# Changing a minibinder for Mycoplasma ribonuclease P protein

The target is the protein component of Mycoplasma ribonuclease P.

Target sequence: MKKIYRLRKNWEFDKVLNNGKGDFLINKQLIVYFRKSKYHRVGLTVPKKFAIATQRNYFKRQLKAILREVNITDLLYDFVLIVRKDFINTSFQHKLNETKKLFEKFRKNEKK

Starting binder: NPAEPWKRYSKTSSPRDVIEVWLIQLENLGVISEREREEIMKRVKGFSEKELAIVIYILDIALDIARAQ

Modelled complex:
């Protein structure tokens, strides 16, 4: 099983986000910012307006489980995943399916 | 850039997606409400690429202003 390395520090997130004008893909569940890198690393954010700390940790664990299923560790990018309201309000299987579609779109765009 | 300003920001996303993401950021900064963002997205539905470019140009300025506060 390949390990998913995490972005930890604020400046690592800021570098990918680029003052909100970084490269991204979006669906109803997630905003996914990305930046080419020598490594595969992922930062996860659940906005405080959607959930208290315990719930935010729960949704982060769900998102980690989803990422293991979509199998993106070969993508040499720094990703920042931002949870949207619909992520909070839908089933795990629905979130998983929509996240798979989003990264399939990412891979198609990468090959152009 | 006047012609296709969204291409400076993302080659993988449509101009409508750029508008949506940037409105979400304005919402998170307290400049607009969720309802106002939804109304703007409805309003720009069906806009041409030229019209969407105008919207993106203005949102670029709005984000700069909001983040400087």
């Amino acid at each position: 099983m390949k390990k998913i390395y995490r972005l930890r520090k604020n400046w690592e997130f800021d570098k990918v986000l680029n003052n909100g004008k970084g490269d991204f893909l979006i669906n109803k569940q997630l905003i996914v910012y990305f930046r080419k890198s020598k490594y595969h690393r992922v930062g996860l954010t659940v906005p405080k307006k959607f959930a208290i700390a315990t719930q935010r940790n729960y949704f982060k664990r769900q998102l980690k489980a989803i990422l293991r299923e979509v199998n993106i560790t070969d993508l040499l990018y720094d990703f920042v995943l931002i949870v949207r309201k619909d992520f909070i309000n839908t089933s795990f299987q629905h979130k998983l399916n929509e996240t798979k579609k989003l990264f399939e779109k990412f891979r198609k765009n990468e090959k152009k | 850039n006047p012609a296709e300003p969204w291409k400076r920001y993302s080659k993988t996303s449509s101009p409508r997606d750029v508008i949506e993401v940037w409105l979400i950021q304005l919402e998170n900064l307290g400049v607009i409400s969720e309802r106002e963002r939804e109304e703007i997205m409805k309003r720009v539905k069906g806009f041409s690429e030229k019209e969407l470019a105008i919207v993106i140009y203005i949102l670029d300025i709005a984000l700069d202003i909001a983040r400087a506060q």

Nothing here is measured in a lab: all structures and outcomes come from computer predictions.

## S13A/R35E

Binder S13, in a loop, rests against target F24 and hydrogen bonds to its backbone, while R35 in helix 3 has no stable partner on the target. The candidate scores level with the starting design, which remains the parent, the best design so far. A13 keeps the F24 contact without the hydrogen bond, and E35 finds no partner. The serine hydroxyl appears dispensable, at least in this pairing.

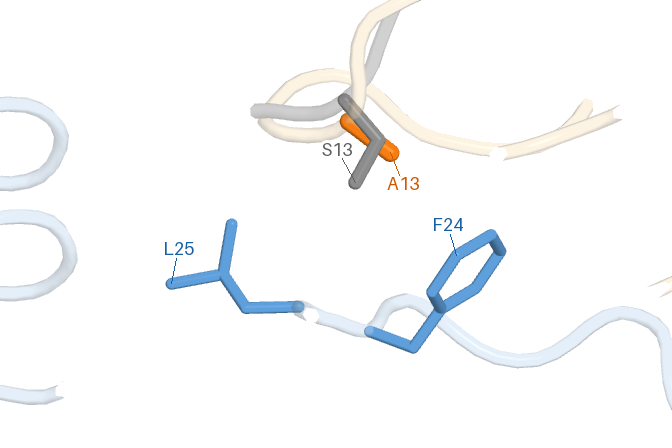
S13A near target F24 and L25, with the old side chain in gray, the new one in orange and target residues in blue. Dashes in these pictures mark polar contacts in a single prediction; the text counts only contacts that most of the models share.

## E20Y/D60Y

Both binder acids form salt bridges: E20 in helix 2 with target R84, and D60 in helix 4 with target K21. E20 also leans on target I26. The double change is predicted to destabilize the complex and is dropped. The tyrosines touch the same partners but cannot pair charges with them. Binder V21 and I24 also lose contact with target I26 and I31, respectively, and binder E34 loses its bridge to target K85. Lost charge pairing and added bulk could both contribute.

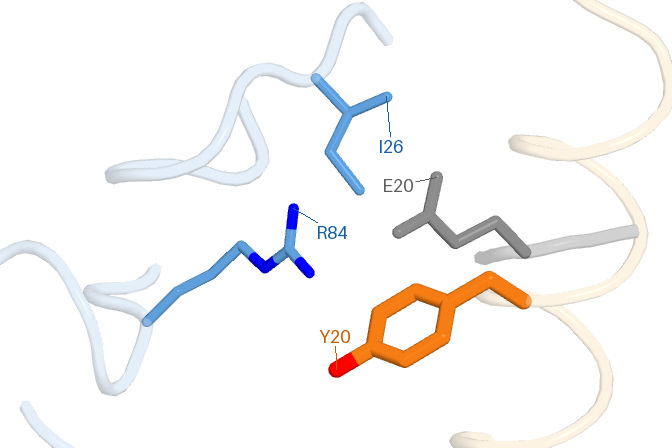
E20Y with target I26 and R84.

## S33T

S33 sits in a binder loop without any lasting target contact. Threonine here is computed to be neutral, so the parent stays. T33 is no more engaged than serine, and its extra methyl group presumably has nothing to act on.

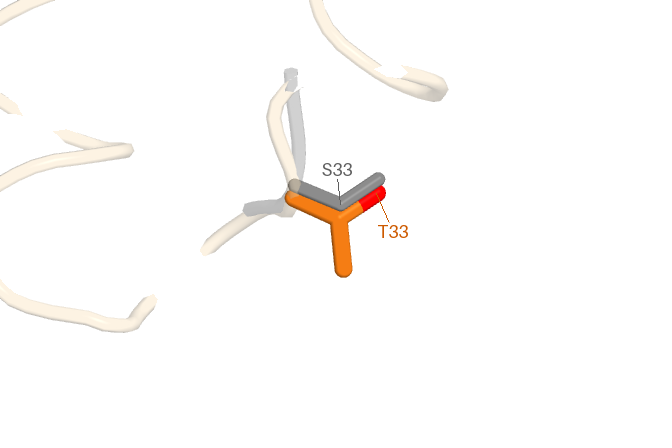
S33T, with no target residue near enough to draw.

## E20D/Q25E

In binder helix 2, E20 touches target I26 and pairs with R84, while Q25 lies against target G20 and hydrogen bonds to Y33. This candidate scores below the parent and is set aside. The shorter D20 keeps the salt bridge but no longer reaches I26, and E25 loses both of glutamine's contacts. A charge may be poorly suited to the surface at G20 and Y33, though either change could be responsible.

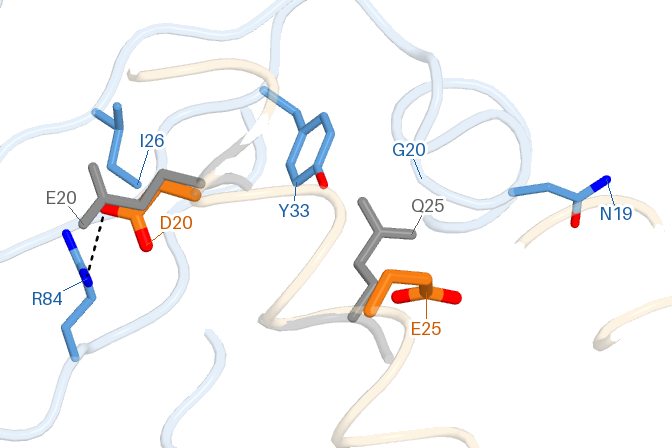
E20D/Q25E among target N19, G20, I26, Y33 and R84.

## L63F

Binder L63, in helix 4, lies against target K21. Phenylalanine makes no appreciable difference to the prediction and is not kept. The ring touches target G20 as well as K21, so there seems to be room for a larger side chain, but little reward for it.

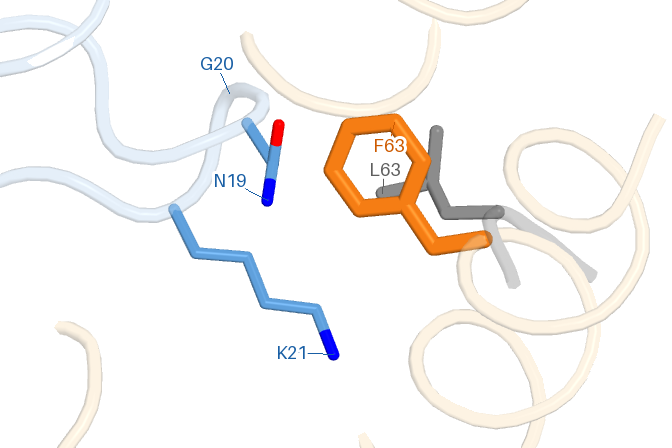
L63F beside target N19, G20 and K21.

## Q25L

This change affects only binder Q25, the neighbor of target G20 and hydrogen bond partner of Y33. Leucine is predicted to stabilize the complex, and the candidate becomes the parent. L25 keeps the G20 contact and gives up the hydrogen bond. Glycine and a tyrosine ring offer a surface that a nonpolar side chain can cover without paying to shed tightly held water. That would also fit glutamate's earlier failure to settle here.

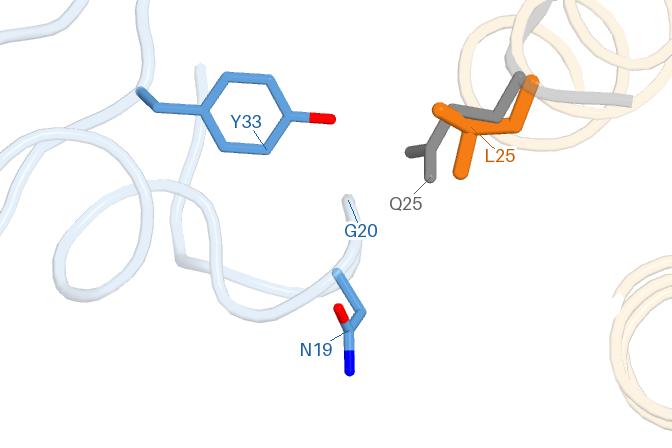
Q25L with target N19, G20 and Y33.

## V18L

Binder V18, in helix 2, sits against the ring of target F24. With leucine, the candidate scores far below the parent, which retains its valine. The binder is modelled in a different pose, where L18 touches target P47 instead. Perhaps the longer side chain is hard to accommodate among these particular neighbors, but the contacts do not show why the binder moves.

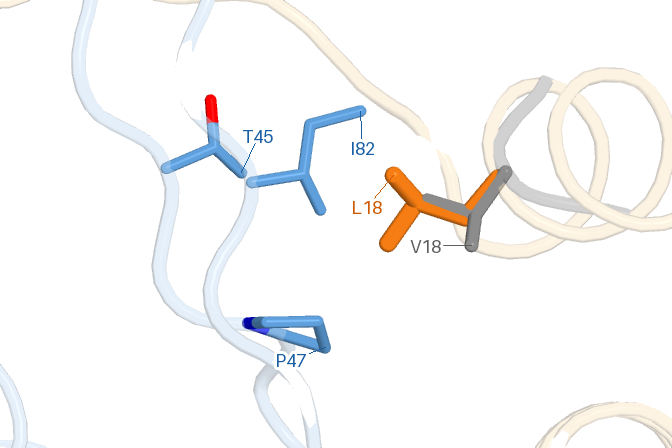
V18L near target T45, P47 and I82, with the old binder superposed on the new pose.

## R8E

R8, in binder helix 1, has no persistent contact with the target in this parent. Reversing its charge is computed to be unfavorable, and arginine stays. E8 has no stable partner either, so direct contacts do not explain the result. Longer-range electrostatics or an effect on the helix itself are possibilities.

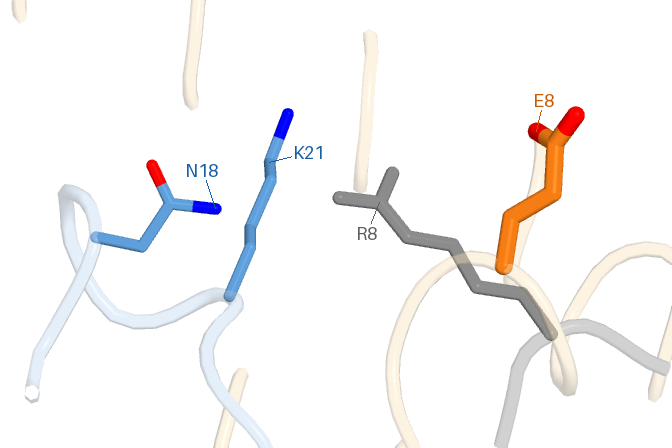
R8E with target N18 and K21.

## E36Q

Binder E36 belongs to helix 3 and does not engage the target. The amide version scores about the same and is not carried forward. Q36 is likewise unengaged, suggesting that this charge matters little. Elsewhere, a backbone hydrogen bond between binder T12 and target N109 disappears at no evident cost.

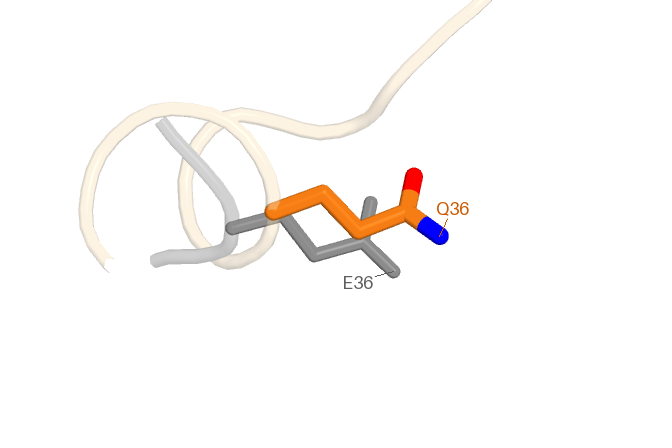
E36Q, with no target residue close enough to show.

## D60I

Isoleucine replaces the binder aspartate that forms a salt bridge with target K21. The predicted effect is negligible, leaving the parent in place. I60 only grazes K21, and binder W22 loses its contact with that lysine, while binder V21 picks up target I31 and Y33. The bridge may be expendable because binder D64 also pairs with K21, or because the new packing compensates.

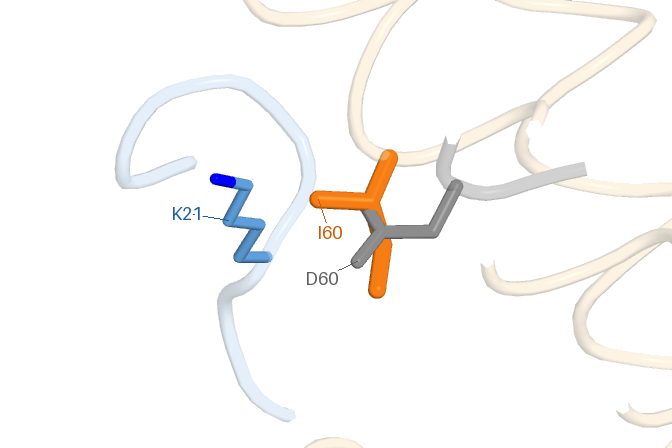
D60I next to target K21.

## D60N

Here the same binder aspartate, the partner of target K21, keeps its shape but loses its charge. Again the candidate scores alongside the parent and is not adopted. N60 hydrogen bonds to K21 in place of the salt bridge, further evidence that position 60 need not be acidic.

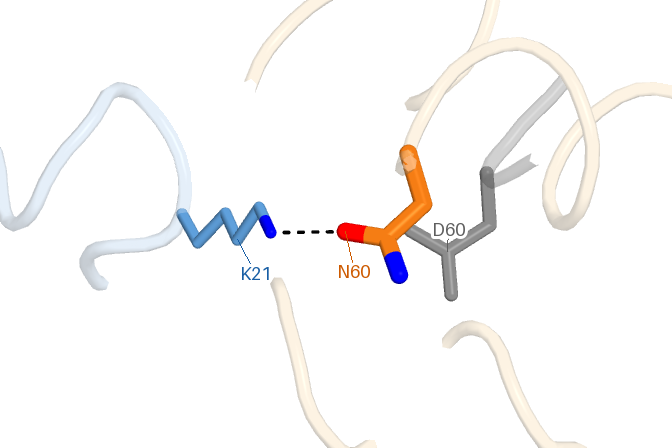
D60N and target K21.

## D60E

Glutamate lengthens binder D60, opposite target K21, while preserving its charge. This too is computed to be neutral, and aspartate stays. E60 both lies along the lysine and forms a salt bridge with it. With nonpolar, amide and acidic side chains all faring alike, position 60 looks permissive. That casts some suspicion on E20Y in the earlier tyrosine pair, although D60Y is not tested alone.

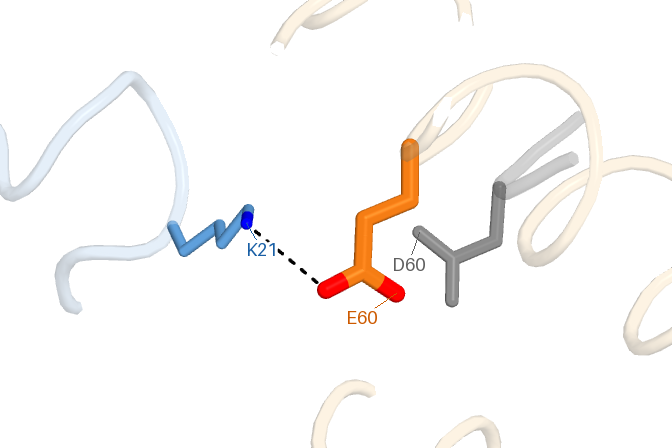
D60E alongside target K21.

## Y9H

In this parent, Y9 of binder helix 1 only brushes target K21. Histidine is predicted neither to stabilize nor to destabilize the complex, so tyrosine remains. H9 skims target K21, G22 and D23. Exchanging one loosely placed ring for another probably changes little.

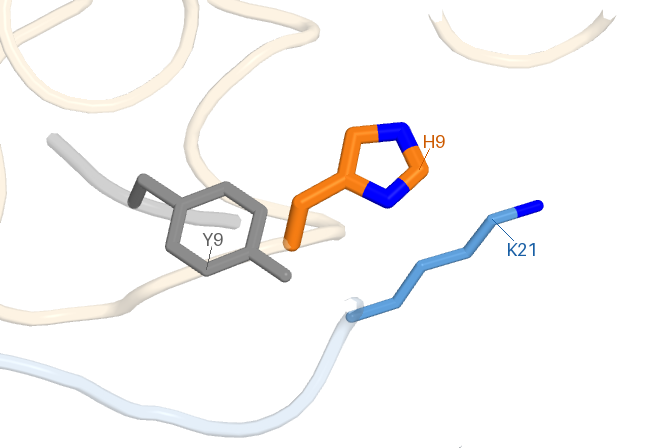
Y9H near target K21, with the old binder overlaid on the new pose.

## S13V

Valine removes the hydroxyl of binder S13, which touches target F24 and hydrogen bonds to its backbone. The candidate ends up roughly even with the parent and is left behind. V13 rests on target F24 and L25. As with alanine, the loop seems to manage without its hydrogen bond, and the extra nonpolar contact brings no clear gain.

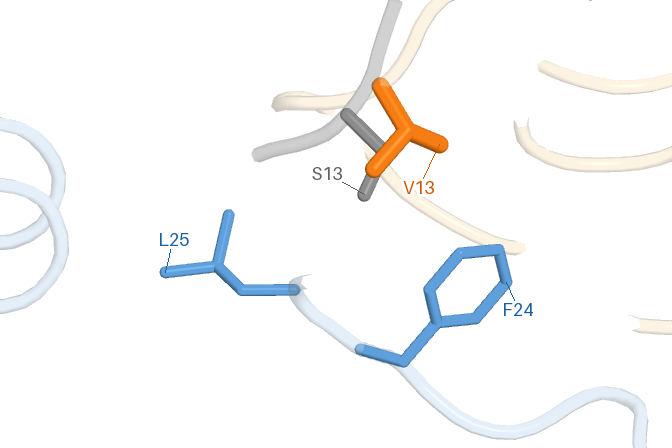
S13V against target F24 and L25.

## R67Y

R67, near the end of binder helix 4, touches target N19 and hydrogen bonds to its backbone. Tyrosine is computed to be favorable, making this candidate the new parent. Y67 lies against N19 without the hydrogen bond. Binder V21 gains target I31 and Y33, and binder W22 hydrogen bonds to the backbone of target G20, but those contacts also appear with the neutral D60E, so they are unlikely to be the whole explanation. A flat ring may cover N19 better than a flexible arginine, and it removes a positive charge near a lysine-rich target.

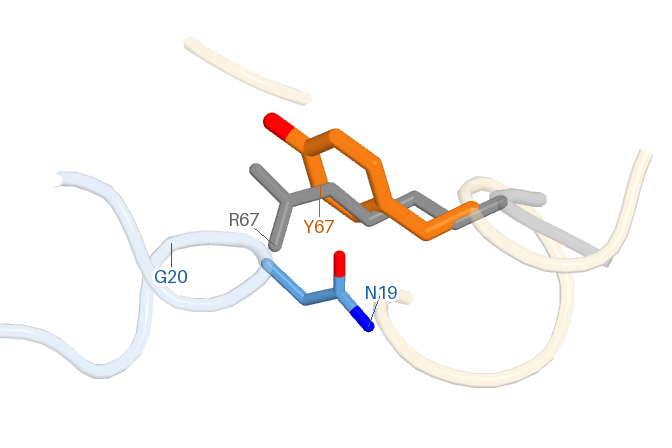
R67Y by target N19 and G20, with the old binder aligned onto the new pose.

## S13T/V18L

Both binder residues touch target F24, with S13 also hydrogen bonding to its backbone. The parent now carries Q25L and R67Y. The pair is predicted to stabilize the complex, and both changes are kept.

L18 now sits on F24, while T13 makes only glancing contact with it. Helix 1 becomes more involved: binder R8 forms a salt bridge with target D23, and binder Y9 hydrogen bonds to the backbone of target K21 and G22. Binder R37 also no longer sits close to the like charge of target R84, and binder L63 leaves K21.

V18L is the same change that earlier scored far below its parent, so its effect evidently depends on context. T13, Y67 or both may let leucine fit, and neither new change can take the credit alone.

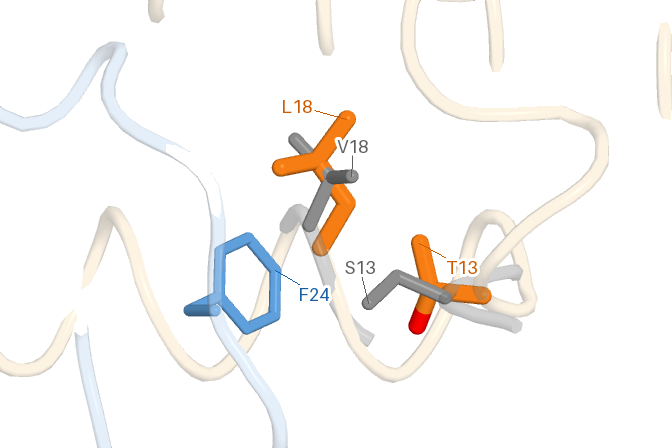
S13T/V18L around target F24.

## E34W

Binder E34, in helix 3, forms a salt bridge with target K85. The tryptophan candidate scores below the parent and is discarded. W34 finds no lasting contact, so a charge pair is lost with nothing in its place. The bridge from binder R8 to target D23 also goes, as do Y9's contacts with target G22 and F24. Those losses probably outweigh the contacts regained by binder T12, T13 and L63.

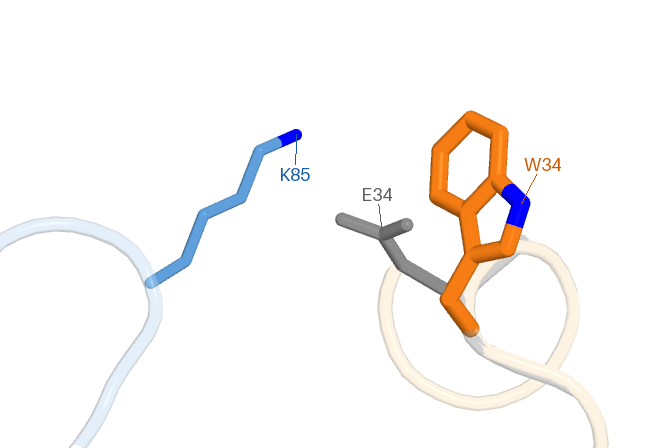
E34W near target K85.

## The final design

The best design overall carries S13T/V18L/Q25L/R67Y. It scores far above the starting binder, and its interface is predicted with confidence.

Final sequence: NPAEPWKRYSKTTSPRDLIEVWLILLENLGVISEREREEIMKRVKGFSEKELAIVIYILDIALDIAYAQ

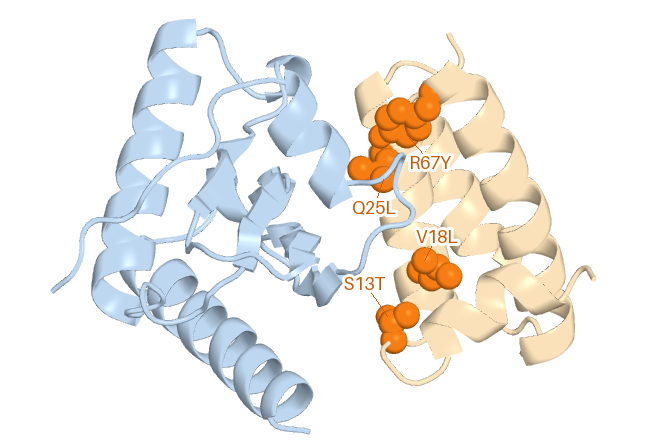
The whole final complex, with the target in pale blue, the binder in pale orange and the side chains that differ from the start as orange spheres.

## What this target wants from a binder

The predictions favor a nonpolar face on binder helix 2, laid across target strand residues F24, I26, I31 and Y33. Binder L18, V21, I24 and L25 supply it, with V21 at the center. Position 25, over target G20 and Y33, does better with leucine than with glutamine. Leucine at 18 is favored only in the design that also has T13 and Y67.

Around that patch, the models pair acids with the target's positive charges: binder E20 with R84, E27 with K49, E34 with K85, and D60 and D64 with K21. Of the acids tested, E34 has the clearest case for staying, E20 is changed only in unfavorable pairs, and D60 is replaceable.

Along the target loop from N19 to D23, the predictions favor tyrosine at binder position 67 and arginine over glutamate at 8, opposite target D23. Binder Y9 and W22 add hydrogen bonds to this loop's backbone. The conservative changes tried at binder positions 33, 36 and 63 offer little.

The predictions argue against an acid at 8, tryptophan at 34, the pairs E20Y/D60Y and E20D/Q25E, and enlarging position 18 without checking its neighbors and the resulting pose.